# Side-chain substitutions in a minibinder against a GIY-YIG domain-containing protein

The binder covered a largely helical surface of a GIY-YIG domain-containing protein from Gammaproteobacteria. Basic side chains and a long loop lay at one end of this surface, and hydrophobic, aromatic and acidic residues at the other. The starting minibinder laid two helices across it.

Target sequence: MFEIAILEEEAHLSTLVNTVLYTLRKSIKEIEYPHDLRKKSNMVAWEQYYKEIDALNEDIFSALNGRAGVYAILTARPTKEWHLRYIGQTDVRGSKQRIRSHIVWRNKSTKSGKFTGSKFDEVQHAVVCGADIAISFVEIAPASLRHYVEEILIKTKQPEWNLKGTTLQGQSQSARSCVL

Starting binder sequence: MKLILELLERFERKKKDLEEEYKEDKELFKELKKEKKKGGGSSDFAEFQIEYLKEDLEDLAYEQRQYEEDFEENEKELLKIMEESEKEKKKKNQ

Predicted structure:
């Protein structure tokens, strides 16, 4: 239950969120993909590259293990202007696997045909179209505050991939320019 | 009032999404295990998928068990921050 006091902007809460944003900006780590995946013709062969994607990014994935916090997924063209695409959160358990589900592999649901709980579809399309992918992760303590931080960042930044599955207006409005 | 309703709606939506993800992963896990037994062999990729889904299901089960407590703790921590801010305002006014 959220109390009415949360409706007033609070200086310490604003400081928390701004500190997380600052740290997210400083913690951007580029994900490395095999060159062969940079073509649409290789979309079908993605399952043959999961080991290489894991190996290339092992240090990034290992650093996430056991940490609760907020993460960002970003894309860039060759100019390396990072655009914020997605904000998510993870608990101490599952942080590595959640990020890997976006970056390495996610099974389609046999029922819906979608990559449930994951932005794998969006990441795949970006990579085969020549975009670079990055993540940024910030540990939040106490861990429960990550829910507040996630909600505020989504609300204020309106990242395109957070709005998919929402109204058409939301998707159209946020598609072009979002930065940390 | 409207903000409170939006937060409650988002909470319920996240809860439903988590339950659906678990259900879908569980169905996939069962299907892949059946195919492994029938085929008698498995590729490195098939083993990866089974291991990935097993771990994913454990993580989702943990998250589901913690969901109500986690959001209650979030509210408590937010209230603590508000109380500390009020104390600091009173000190500055002294």
């Amino acid at each position: 239950m959220f109390e009415i006091a949360i409706l007033e902007e609070e200086a310490h809460l604003s400081t928390l969120v701004n500190t997380v944003l600052y740290t997210l900006r400083k913690s951007i780590k580029e994900i490395e993909y095999p060159h062969d995946l940079r073509k649409k013709s290789n979309m079908v062969a993605w399952e043959q590259y999961y080991k290489e994607i894991d190996a290339l990014n092992e240090d990034i994935f290992s650093a996430l293990n056991g940490r609760a916090g907020v993460y960002a997924i970003l894309t860039a063209r060759p100019t390396k202007e990072w655009h914020l695409r997605y904000i998510g959160q993870t608990d101490v358990r599952g942080s590595k696997q959640r990020i890997r589900s976006h970056i390495v592999w996610r099974n389609k649901s046999t029922k819906s045909g979608k990559f449930t709980g994951s932005k794998f579809d969006e990441v795949q399309h970006a990579v085969v179209c020549g975009a670079d992918i990055a993540i940024s992760f910030v540990e939040i303590a106490p861990a429960s505050l990550r829910h507040y931080v996630e909600e505020i960042l989504i609300k204020t930044k309106q990242p395109e991939w957070n709005l998919k599955g929402t109204t058409l207006q939301g998707q159209s409005q946020s598609a072009r320019s979002c930065v940390l | 009032m409207k903000l409170i309703l939006e937060l409650l709606e988002r909470f319920e939506r996240k809860k439903k999404d988590l339950e659906e993800e678990y259900k879908e992963d569980k169905e996939l896990f069962k299907e892949l295990k059946k195919e492994k037994k029938k085929g008698g062999g498995s590729s490195d990729f098939a083993e990866f998928q089974i291991e990935y889904l097993k771990e994913d299901l454990e993580d989702l089960a943990y998250e589901q068990r913690q969901y109500e407590e986690d959001f209650e703790e979030n509210e408590k921590e937010l209230l603590k921050i508000m109380e500390e801010s009020e104390k600091e305002k009173k000190k500055k006014n002294q």

All structures and effects on binding described here were computed rather than measured. Each mutant was made from the best design so far, the current lead, and compared with it. Substitutions always refer to the binder, and target residues are identified as such.

## N74S and E75L

In the second helix, N74 hydrogen-bonded to target S144, while E75 had no steady partner. Under N74S and E75L, the interface was predicted to weaken. S74 bonded to the backbone of target S144 and touched Y148, and L75 made no lasting contact. The first helix lost salt bridges to target E150 and R106, which may explain the decline.

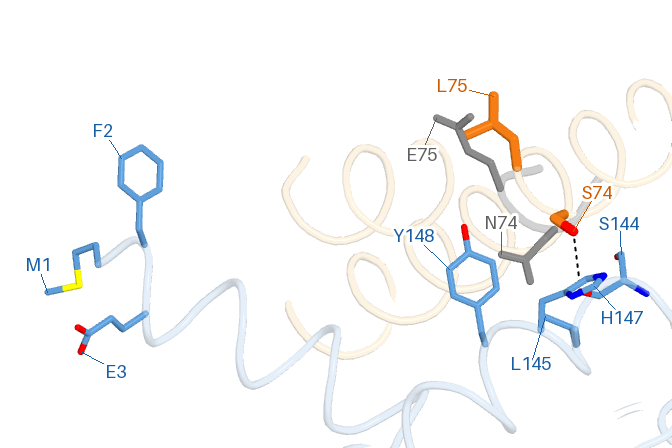
N74S and E75L near target S144 and Y148, with old side chains gray, new ones orange and target residues blue. In every panel, a dashed line is a polar contact in that particular model; some don't hold up in repeat predictions, and the text doesn't count them.

## E73Q and E75M

E73 made a backbone hydrogen bond with target S144, and E75 was free. The binder bearing E73Q and E75M was expected to hold the target less well than the current lead. Q73 kept the bond and M75 found no partner, so local contacts did not explain the result. Farther away, E21 lost its salt bridge to target R106, and E24 left target T116.

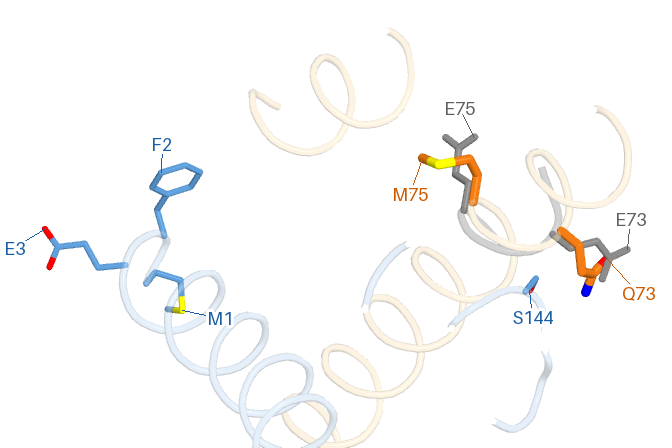
E73Q and E75M near target E3 and S144.

## L7M and R10Y

L7 and R10, in the first helix, both rested against target E151. In the model, the L7M/R10Y mutant engaged the target more strongly and became the current lead. M7 spread across target H147, Y148 and E151, while Y10 lay against H147 and E151 and hydrogen-bonded to H147 and E150. Binder R13 also gained a salt bridge to target E151. A flexible methionine and a hydrogen-bonding ring probably suited this partly aromatic, partly acidic face, although their contributions could not be separated.

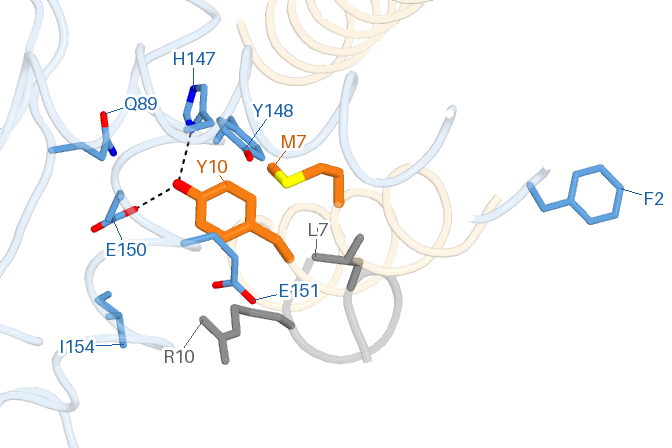
L7M and R10Y beside target H147, Y148, E150 and E151.

## M7V and D59W

M7 covered target H147, Y148 and E151, and D59, in the second helix, paired with target R93 beside G94. Modelling suggested that M7V and D59W greatly hindered recognition. V7 only grazed target Y148 and E151, whereas W59 bonded to target D91 and lay against R93, G94 and R98. Valine was probably too short, though the bulky tryptophan may also have contributed.

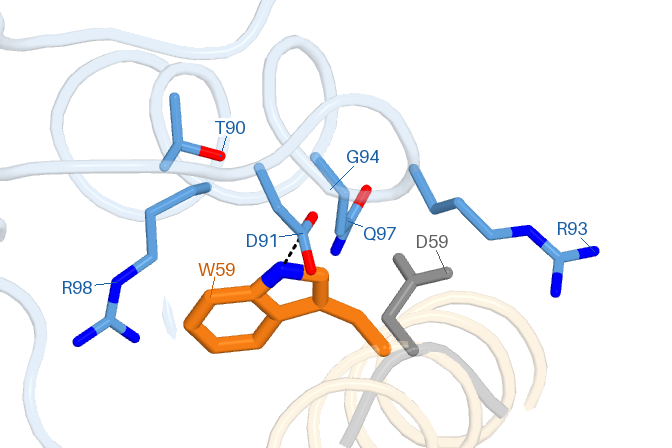
D59W among target D91, R93, G94 and R98.

## D59I and M82L

D59 formed a salt bridge with target R93, and M82, late in the second helix, touched target E9. With D59I and M82L, the computed interface became stronger, and this mutant became the current lead. I59 nestled against target R93, G94 and Q97, while L82 kept the existing contact. Binder Q49 and Y52 gained hydrogen bonds to target N107 and the W105 backbone, respectively. Covering the nonpolar stems of the target side chains may have outweighed the lost charge pair, but D59I was not tested alone.

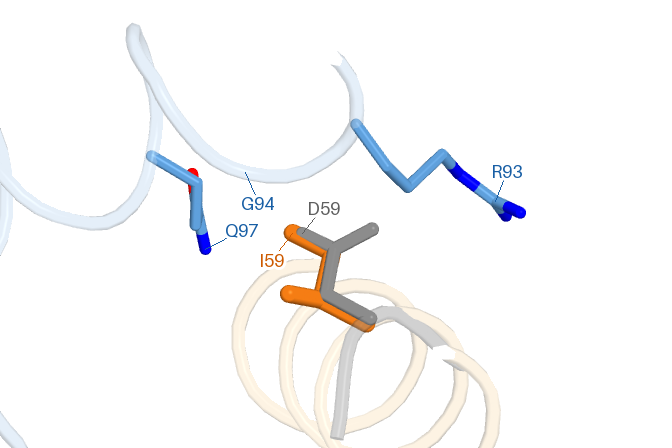
D59I against target R93, G94 and Q97.

## K14Y and E20D

In the first helix, K14 paired with target E150, and E20 had no steady contact. The binder bearing K14Y and E20D was predicted to bind about as well as the current lead, which was retained. Y14 leaned on target H147, perhaps compensating for the lost salt bridge, and D20 remained unengaged.

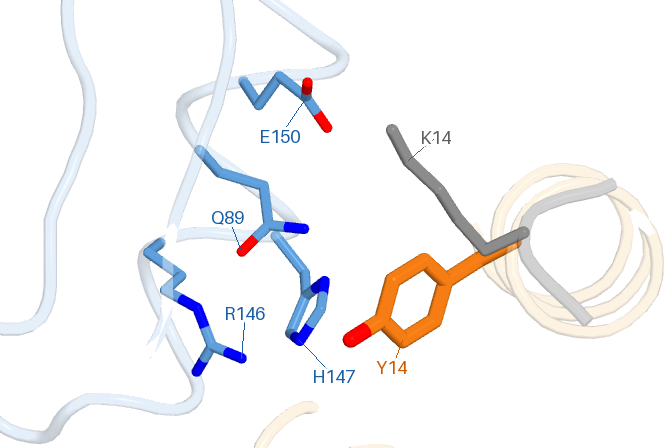
K14Y near target H147 and E150.

## E20D and D44E

E20 lacked a partner, while D44, early in the second helix, paired with target K51. The E20D/D44E mutant engaged the target about as strongly as the current lead in the model and was not adopted. D20 stayed free and E44 kept the salt bridge, suggesting that either acid could reach the lysine.

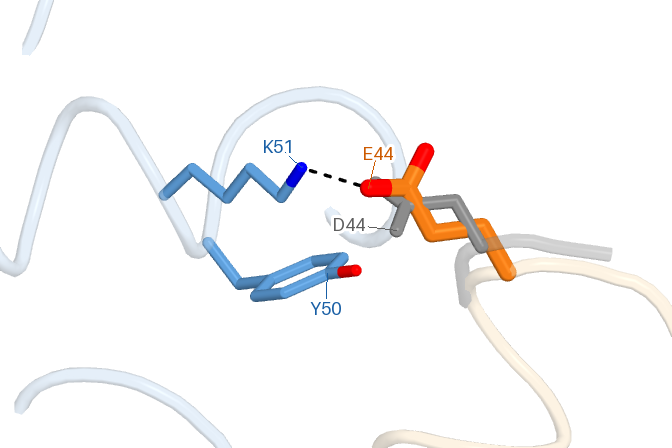
D44E beside target Y50 and K51.

## M7T and E63M

M7 lay across target H147, Y148 and E151, and E63, in the second helix, paired with target R98. The predictions indicated that M7T and E63M hindered recognition. T7 only hydrogen-bonded to target E151, and M63 merely brushed target Q89 and R98. Binder Y10 also lost target H147, and R13 lost its salt bridge. As with valine, a short residue at position 7 seemed inadequate, but removing the acid at 63 was another plausible cause.

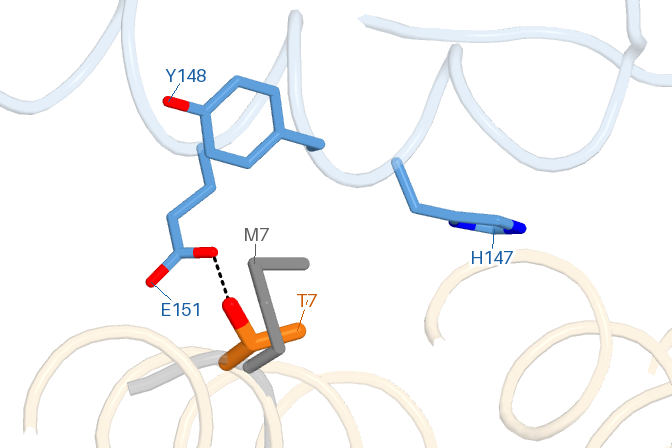
M7T beside target H147, Y148 and E151.

## L53H and E77L

In the second helix, L53 touched target N107, and E77 rested on target P142 and L145. Under L53H and E77L, the predicted interface became much weaker. H53 bonded to target N107, but L77 retained only L145, and binder E73 and N74 lost their backbone hydrogen bonds with target S144. Loosening around that serine was a possible cause, although neither substitution was isolated.

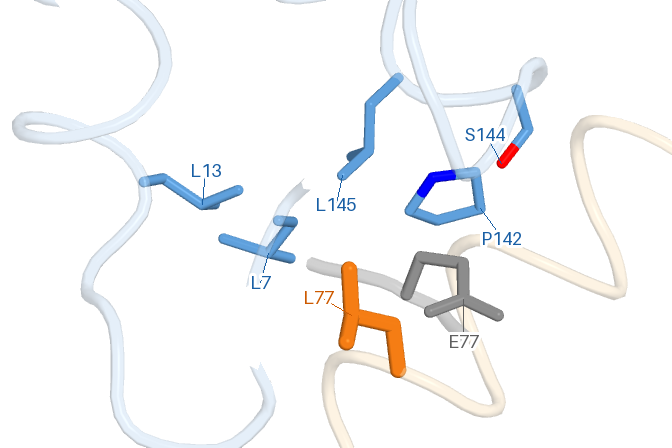
E77L near target P142, S144 and L145.

## F48Y and S85E

At opposite ends of the second helix, F48 sat against target Y50 and W105, and S85 touched target H12. The binder bearing F48Y and S85E was expected to bind about as well as the current lead, which stayed in place. Both residues kept their contacts, with Y48 adding a hydrogen bond to target R100 and E85 one to the target L13 backbone. Hydrogen bonds lost by binder Y52 and D56 may have offset these gains.

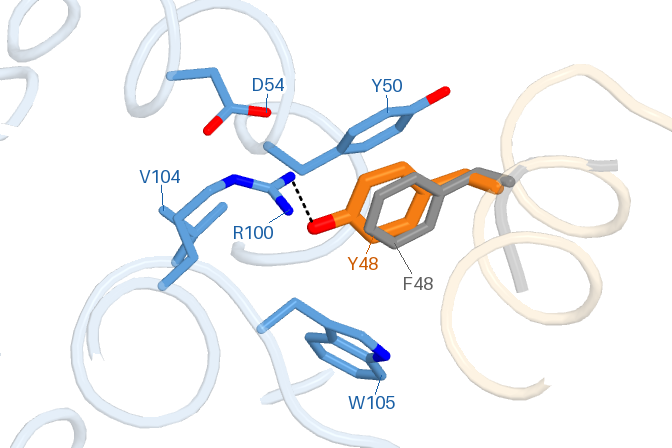
F48Y beside target Y50, R100 and W105.

## E21Y and E77D

E21, in the first helix, paired with target R98 and R106 and touched T116, while E77 contacted target P142 and L145. The modelled E21Y/E77D mutant engaged the target about as strongly as the current lead and was set aside. Y21 traded the salt bridges for contact with target F115, T116 and G117, apparently a fair exchange. D77 kept both neighbours and bonded to target S144, consistent with a preference for a polar residue there.

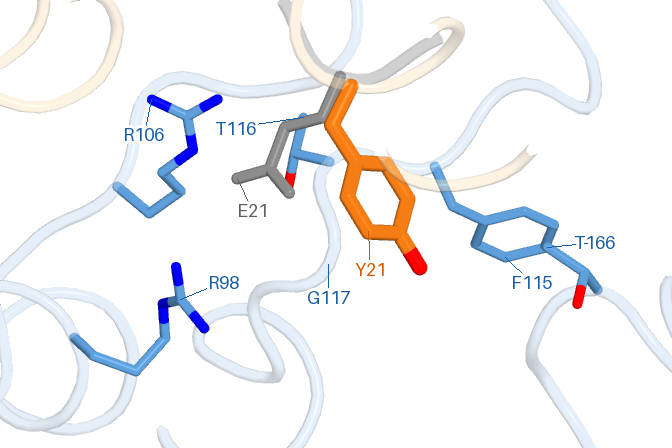
E21Y near target R98, R106, F115, T116 and G117.

## L78F and I81L

L78 fitted against target L13, L145 and Y148, and I81, a turn later, against target H12, L13 and L145. Modelling suggested that L78F and I81L severely hindered recognition. F78 kept the same neighbours, but L81 lost target L145, and binder E73 and N74 lost hydrogen bonds with target S144. The larger ring may have displaced the helix from this hydrophobic patch.

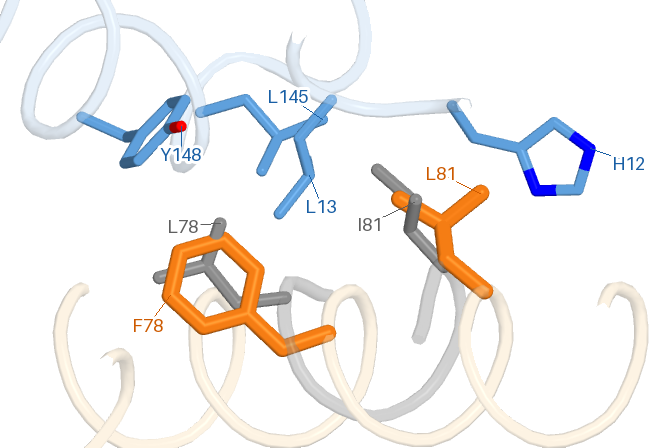
L78F and I81L against target H12, L13, L145 and Y148.

## D25E and I81L

D25, in the first helix, paired with target R106, and I81 contacted target H12, L13 and L145. Under D25E and I81L, the computed interface was neither stronger nor weaker, and the current lead stood. Both replacements preserved these contacts. Since I81L was tolerated here, L78F was the likelier cause of the preceding decline.

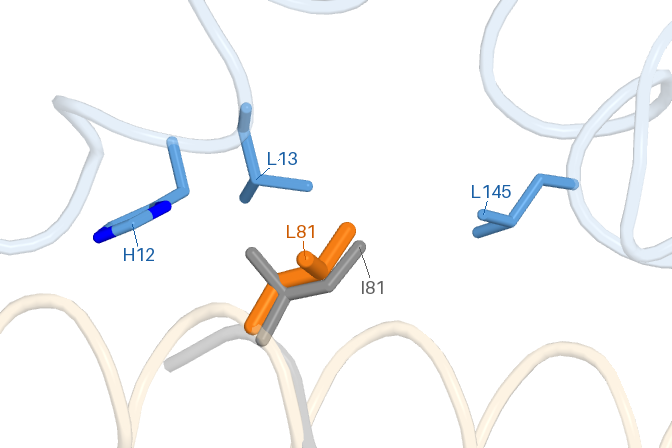
I81L against target H12, L13 and L145.

## E6N and D44E

E6, early in the first helix, paired with target K155, and D44 with target K51. The binder bearing E6N and D44E was predicted to hold the target about as well as the current lead and was not kept. E44 again maintained its salt bridge, while N6 touched target E3 instead of K155, suggesting that this charge pair was dispensable.

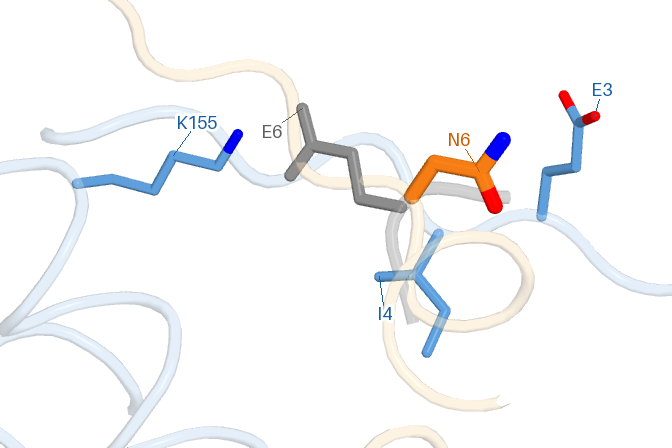
E6N near target E3 and K155.

## L3S and F48M

L3, near the binder's N-terminus, touched target Y148, and F48 contacted target Y50 and W105. In the model, the L3S/F48M mutant engaged the target less strongly than the current lead. S3 left target Y148 and only skimmed A5 and L7, while M48 kept its aromatic neighbours. Lost hydrophobic cover at position 3, the missing ring at 48, or both could have been responsible.

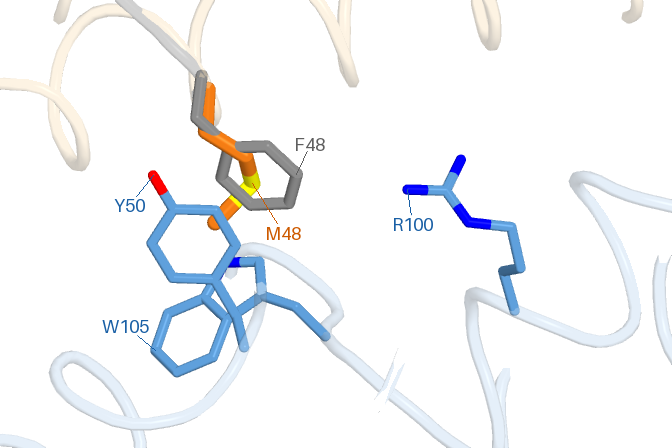
F48M beside target Y50 and W105.

## E24H and E73D

E24, in the first helix, hydrogen-bonded to target loop residues S109, S112 and T116, and E73 made a backbone bond with target S144. The predictions suggested that E24H and E73D left recognition essentially unchanged, and neither was adopted. H24 bonded to the target K108 backbone and lay against S109, T110, K114 and T116, while D73 kept its bond. The loop seemed to accept either polar partner.

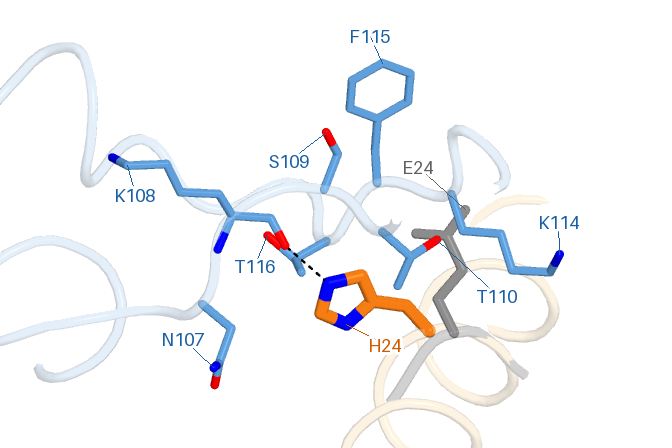
E24H against target K108, S109, T110, K114 and T116.

## The resulting design

The best design carried L7M, R10Y, D59I and M82L. Its interface was modelled with confidence and predicted to be far better than that of the starting binder.

Final binder sequence: MKLILEMLEYFERKKKDLEEEYKEDKELFKELKKEKKKGGGSSDFAEFQIEYLKEDLEILAYEQRQYEEDFEENEKELLKILEESEKEKKKKNQ

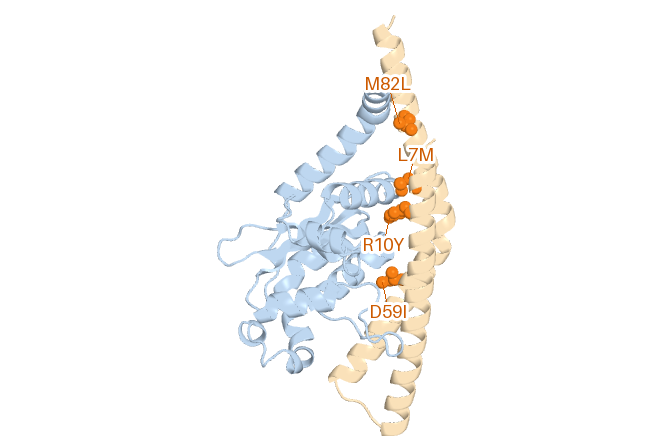
The final complex, with the target pale blue, the binder pale orange and side chains that differ from the start as orange spheres.

## What the target wants from a binder

Because substitutions came in pairs, preferences at single positions remained inferences. The predictions favored a long hydrophobic residue at binder position 7 and a hydrogen-bonding aromatic at 10, together covering target H147, Y148, E150 and E151. They also favored isoleucine at 59, against target R93, G94 and Q97, in combination with leucine at 82.

The modelled interface further rested on leucine at 78 and isoleucine or leucine at 81 over target L13 and L145, and on aromatic residues at 45 and 48 against target Y50 and W105. Acids of either length suited positions 25 and 44, opposite target R106 and K51, and position 77, beside target P142. Positions 6, 14, 21 and 24 tolerated other side chains.

The predictions argued most clearly against short residues at 7, phenylalanine at 78, and changes that disturbed the hydrogen bonds between binder positions 73 and 74 and target S144. Serine at 3, methionine at 48 or 63, histidine at 53, tryptophan at 59, glutamine at 73 and hydrophobic residues at 75 or 77 appeared only in mutants predicted to bind less well, and so also warranted caution.